User: The target is a tautomerase from Burkholderiaceae, possibly a single domain of it. Where does the minibinder sit on it?

Target: MPIVTIQVTREGSKPGNDSVTADEKAQLIAGVSQVLFDVLNKPLESTFVVIEEVDTENWGWGGLPVEAYRKQRALKPA

Starting binder: GAEEEADLLEWMAAPLVIRLSDEDRPDQSVELYARPIPSPARIVEVLRKAARVEAAGGTASAWRRLSRRLRRAGDFRVRPPASVRQ

Here is the predicted structure of the unmutated complex.
Amino acid sequence: MPIVTIQVTREGSKPGNDSVTADEKAQLIAGVSQVLFDVLNKPLESTFVVIEEVDTENWGWGGLPVEAYRKQRALKPA
Amino acid sequence: GAEEEADLLEWMAAPLVIRLSDEDRPDQSVELYARPIPSPARIVEVLRKAARVEAAGGTASAWRRLSRRLRRAGDFRVRPPASVRQ
Repeated sequence: MPIVTIQVTREGSKPGNDSVTADEKAQLIAGVSQVLFDVLNKPLESTFVVIEEVDTENWGWGGLPVEAYRKQRALKPA
Repeated sequence: GAEEEADLLEWMAAPLVIRLSDEDRPDQSVELYARPIPSPARIVEVLRKAARVEAAGGTASAWRRLSRRLRRAGDFRVRPPASVRQ
């Protein structure tokens, strides 16, 4: 039983678009499911896809929210 | 080494993570990381090209071919199936 997980942070949104649209999510779901059908002979009815949108304040790295940690790393000498 | 581990940590913090897995075959999975996020249309295009039907063989070889083709496309950092990484 195939399971596909897709995690997307708002950090990567297109200019002027802060989230992935419903149409874009539908494209992703259909596309990854078809790949599993085409490559691995997995029927579409047995394939599950989960899309998780994560605000950057909910994504942690280095003990900080990810954007804060990236700013901290950018200020440190190499 | 430390450089390889630091590089992996940066990619694990990527704004897009796609995990393709099979519960029936837990050793067969492909993880894709991208920064910046490609458009959904580009993601599907790259996946479809990597999945072209002329790639034949058993299930494990299909996962290995998929991961190799995705890596060559350059849109993603690719973590291949465990059987390939050993």

Reply: The binder's first strand pairs with the target strand running from Pro2 to Thr9. Its second helix lies against the target helix bearing Leu28 and Val35, and its first helix meets target Trp61 and Arg70. All structures and binding changes here are computed, not measured.

User: Is binding enhanced by the binder variant with Glu10Asp, Leu47Asp and Arg48Lys?

Reply: No, predicted binding is greatly diminished. Originally, binder Glu10 rests on target Trp61, while binder Leu47 contacts target Val35 and binder Arg48 grazes it. The variant cannot be placed reliably. Putting a charge against that valine is a plausible cause, but no edit is isolated.

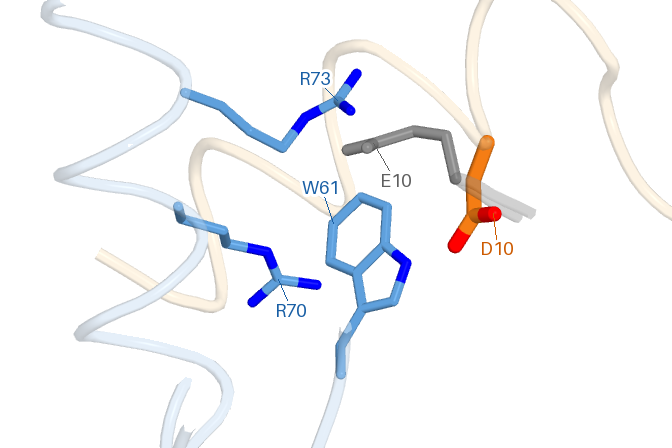
Glu10Asp overlaid on the earlier pose near target Trp61, Arg70 and Arg73, with the old side chain gray, the new one orange and target residues blue. The close-ups each come from a single predicted structure, whose polar contacts are dashed; only those that persist from model to model count as bonds in the text.

User: Do Glu10Asp, Glu23Trp and Leu47Asp leave binding intact?

Reply: No, they severely impair modelled binding. Binder Glu23, in a loop, starts with a backbone hydrogen bond to target Met1 and a contact with target Ile3; the new arrangement is uncertain. Both variants share the two aspartates, which casts suspicion on those edits without separating them.

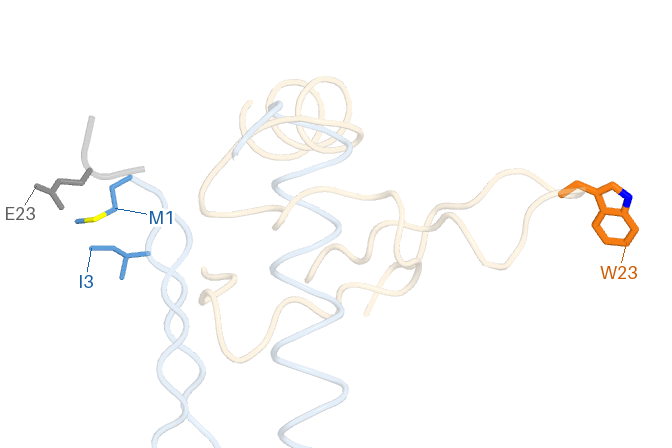
Glu23Trp overlaid on the earlier pose, with target Met1 and Ile3.

User: Does Trp63Glu confer improved recognition of the target?

Reply: Yes, predicted recognition improves, making this the best design so far. In the binder's third helix, tryptophan leans on target Leu40, whereas glutamate has no lasting contact. Binder Leu16 gains target Ile6, binder Val17 gains target Trp59, and binder Leu20 trades target Val4 for Leu36, though binder Ala51 loses target Val35. Removing the bulky ring may let the strand settle better.

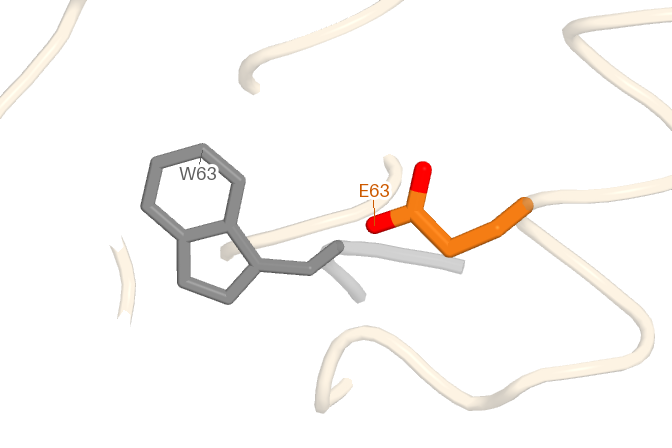
Trp63Glu, with the old binder overlaid on the new pose.

User: Carrying Trp63Glu forward, answer with up, down or flat: how does Pro15Ala affect binding?

Reply: Down, in the prediction. This binder loop position keeps its backbone pairing with target Thr9 but loses contact with target Glu11. Proline's ring may both supply packing and stiffen the approach to the strand.

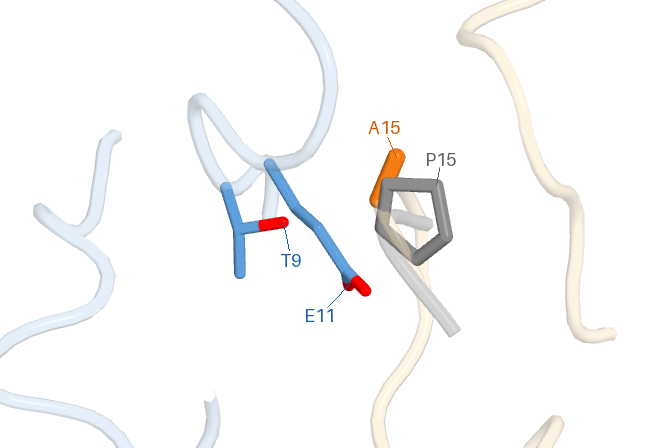
Pro15Ala beside target Thr9 and Glu11.

User: Is the variant with Ile18Thr, Leu20Tyr and Pro40Tyr a downgrade from the best design so far?

Reply: Yes, a large predicted downgrade. Beforehand, binder strand residues Ile18 and Leu20 meet target Ile6 and Leu36 respectively, and Pro40, in the binder's second helix, meets target Glu24 and Leu28. No dependable pose emerges afterward. Lost hydrophobic surface or crowding by the tyrosines could be responsible.

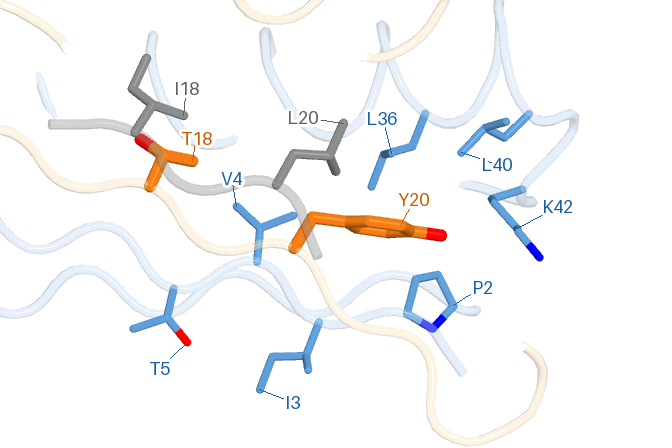
Leu20Tyr and Ile18Thr with target Pro2, Ile3, Val4, Thr5, Leu36, Leu40 and Lys42.

User: Is binding enhanced by Val44Phe?

Reply: No, computed binding is essentially unaltered. From the binder's second helix, valine touches target Gly31, while phenylalanine also reaches target Gln27, Leu28 and Val32. Binder Leu47 gains target Val35, but binder Val17, Ile37 and Pro40 lose target Trp59, Val8 and Glu24 respectively. The gains and losses may cancel.

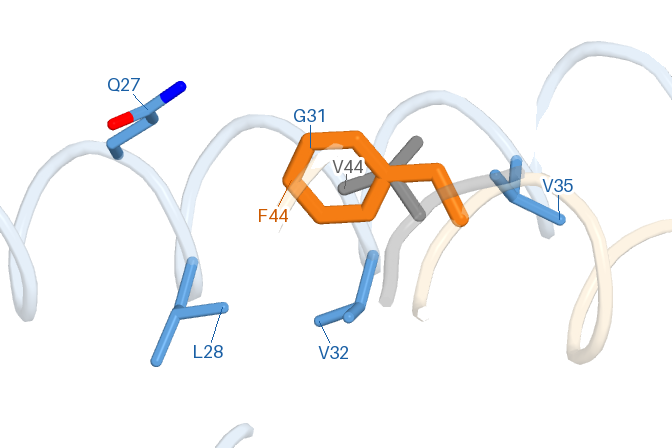
Val44Phe with target Gln27, Leu28, Gly31, Val32 and Val35.

User: Do Val30Ile, Pro36Arg and Arg79Ala leave binding intact?

Reply: Yes, predicted binding is essentially untouched. These positions, in the binder's second strand, a loop and its third strand, make no stable target contact before or after. Elsewhere, binder Gln28 gains a hydrogen bond to target Lys42 and binder Leu16 loses target Ile6, among other shifts with no evident net effect.

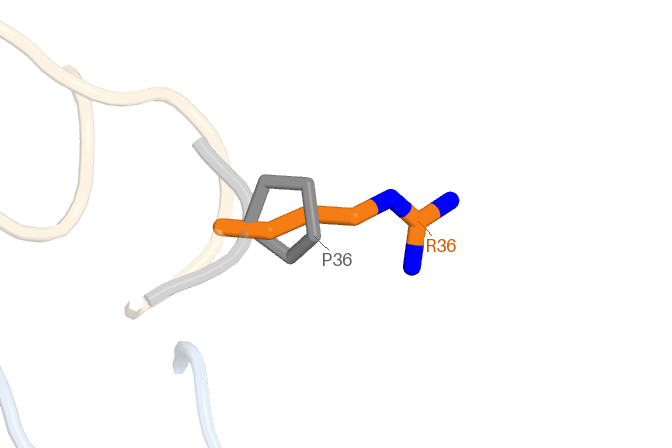
Pro36Arg, with no target residue near enough to draw.

User: Do Glu10Leu, Leu16Lys and Ala51Val improve recognition?

Reply: No, modelled recognition worsens sharply. In the best design so far, binder Glu10 touches target Trp61 and forms a salt bridge with target Arg73. Binder Leu16 meets target Ile6, and Ala51, in the binder's second helix, fits against target Val39 and Leu40. The variant has no trustworthy placement, so a lost salt bridge, a buried lysine and crowding by valine all remain possible causes.

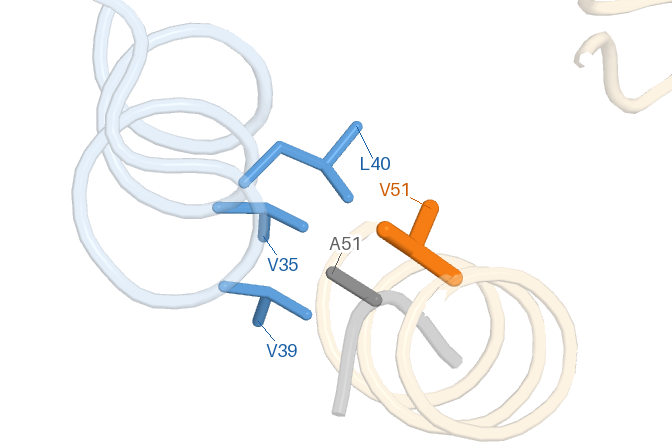
Ala51Val with target Val35, Val39 and Leu40.

User: Up, down or flat: how does Asp22Ala affect binding?

Reply: Flat, as modelled. At the end of the binder's first strand, aspartate hydrogen-bonds to the backbone of target Met1, touches target Pro2 and forms a salt bridge with target Lys42. Alanine only brushes the first two. The polar contacts may do little more than repay the cost of shedding water.

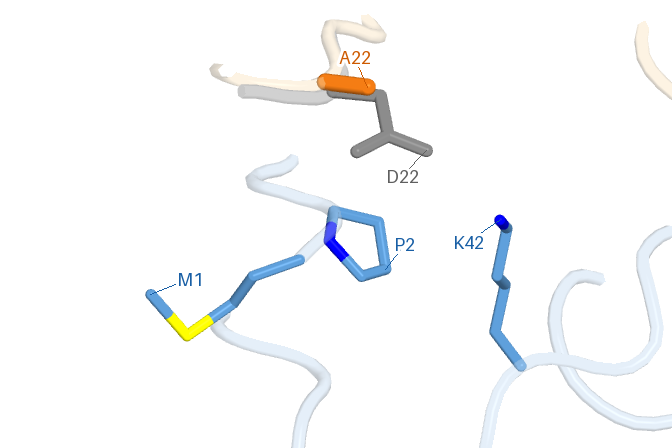
Asp22Ala with target Met1, Pro2 and Lys42.

User: Should Leu16Ser be considered a downgrade?

Reply: Yes, a predicted downgrade. In the binder's first strand, leucine lies against target Ile6, whereas serine meets target Val8 instead. A small polar side chain probably covers this hydrophobic patch poorly.

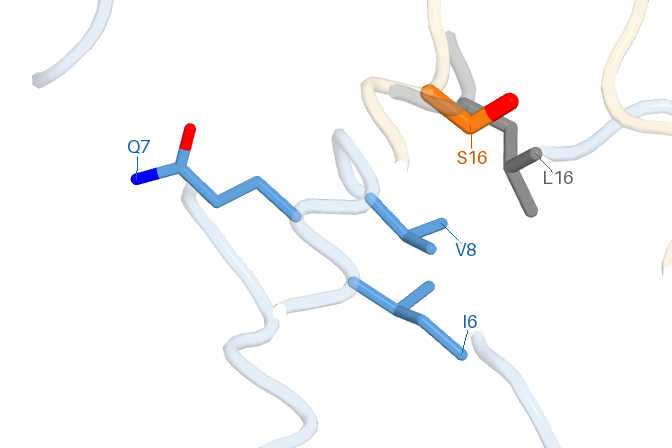
Leu16Ser with target Ile6, Gln7 and Val8.

User: Is binding enhanced by Glu10Lys?

Reply: No, it is expected to be essentially unaltered. Lysine in the binder's first helix keeps the contact with target Trp61 but loses the salt bridge to target Arg73. Tolerance of a reversed charge suggests that the bridge contributes little.

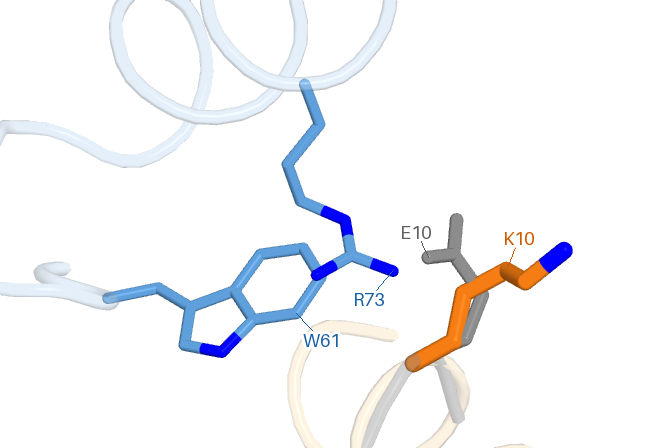
Glu10Lys with target Trp61 and Arg73.

User: Does Asp22Asn leave binding intact?

Reply: Yes, computed binding hardly moves. Neutral asparagine only skims target Met1 and Lys42, giving up aspartate's hydrogen bond and salt bridge, while binder Glu10 gains packing against target Arg73. As with alanine, the charge appears dispensable.

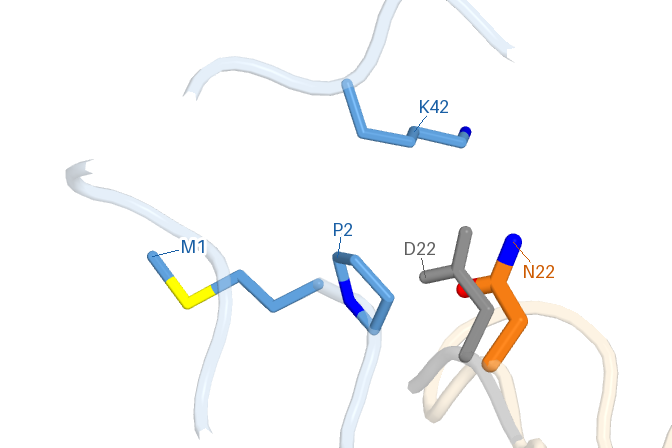
Asp22Asn with target Met1, Pro2 and Lys42.

User: Does Leu16Gln confer improved recognition?

Reply: No, predicted recognition worsens. Like serine, glutamine touches target Val8 in place of Ile6. Binder Ile37 also loses target Val8, although binder Met12 gains a backbone hydrogen bond to target Trp59. Glutamine is close to leucine in size, so hydrophobic character seems to matter here.

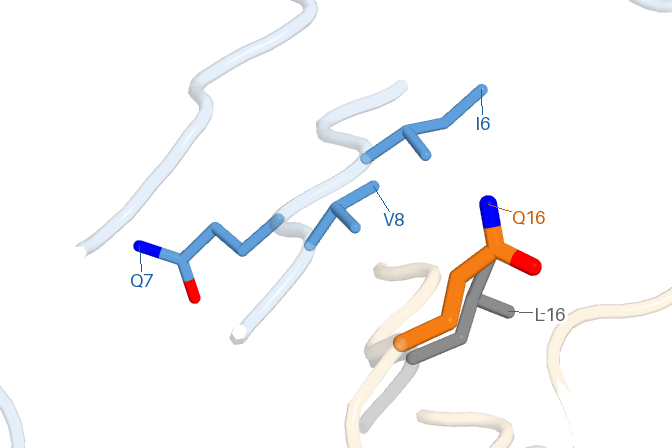
Leu16Gln with target Ile6, Gln7 and Val8.

User: Up, down or flat for Leu9Asp?

Reply: Flat, by prediction. Leucine in the binder's first helix scarcely reaches target Trp61, and aspartate makes no persistent contact. Binder Ser21 loses its side-chain hydrogen bond to target Ile3. The edited position probably tolerates charge because it lies at the rim of the interface.

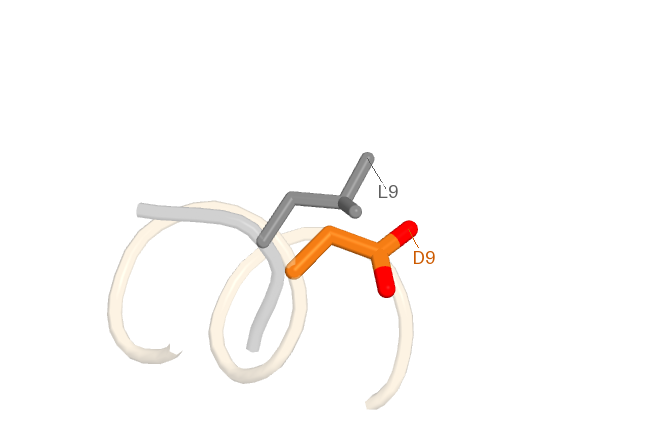
Leu9Asp, with no target residue near enough to draw.

User: Is the variant with Ala13Gly, Ser21Glu and Val44Leu a downgrade?

Reply: No, a predicted upgrade, and it becomes the best design so far. Gly13, in the binder's first helix, loses alanine's contact with target Trp61 but keeps the backbone hydrogen bond to target Arg70. Binder Glu21 retains strand pairing with target Ile3, without serine's extra hydrogen bond. Binder Leu44 extends beyond target Gly31 to Leu28 and Val32. Leucine may fill this hydrophobic space with less disruption than phenylalanine, but the credit belongs to the edits as a group.

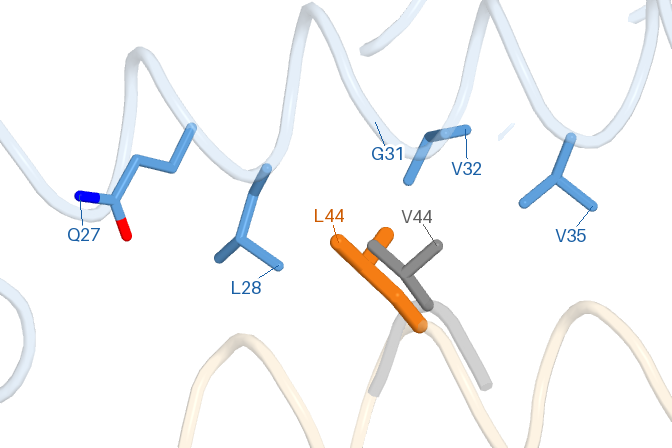
Val44Leu with target Gln27, Leu28, Gly31, Val32 and Val35.

User: With those edits kept, is binding enhanced by Asp22Trp?

Reply: No, modelled binding is essentially unaltered, and the edit is not kept. Tryptophan exchanges aspartate's polar bonds to target Met1 and Lys42 for packing against target Pro2, Leu40 and Lys42. Binder Glu54 gains target Leu40 while binder Arg52 loses target Val39, apparently an even trade overall.

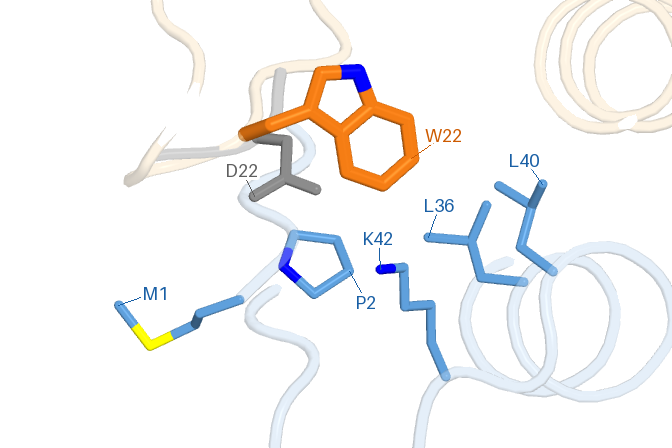
Asp22Trp with target Met1, Pro2, Leu36, Leu40 and Lys42.

User: Which design is best overall?

Reply: The one carrying Ala13Gly, Ser21Glu, Val44Leu and Trp63Glu. It is predicted to bind far better than the start, with a confidently modelled interface.

Final binder: GAEEEADLLEWMGAPLVIRLEDEDRPDQSVELYARPIPSPARILEVLRKAARVEAAGGTASAERRLSRRLRRAGDFRVRPPASVRQ

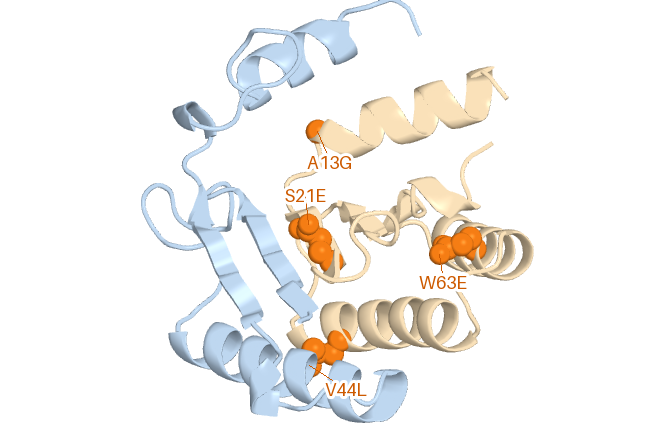
The final complex, with the target pale blue, the binder pale orange and side chains that differ from the start as orange spheres.

User: What does this target want from a binder?

Reply: The predictions favor a paired strand alongside a hydrophobic helix face. Binder positions 15, 17, 19, 21 and 23 bond through their backbones to target Thr9, Gln7, Thr5, Ile3 and Met1. Proline is preferred to alanine at binder position 15, and leucine to polar residues at 16, while binder Ile18 and Leu20 cover target Ile6 and Leu36.

On the helix, binder Pro40, Ile43, Leu44, Leu47 and Ala51 present nonpolar side chains to target Leu28, Val32, Val39 and Leu40. Glutamate is favored over tryptophan at binder position 63. Binder positions 9, 10 and 22 tolerate the single edits tried, and aromatic bulk at 22 or 44 adds contacts without improving predicted binding.

The predictions argue against polar side chains at binder position 16. Aspartate at 47 and tyrosines at 20 and 40 also look risky, though that evidence comes only from combined edits.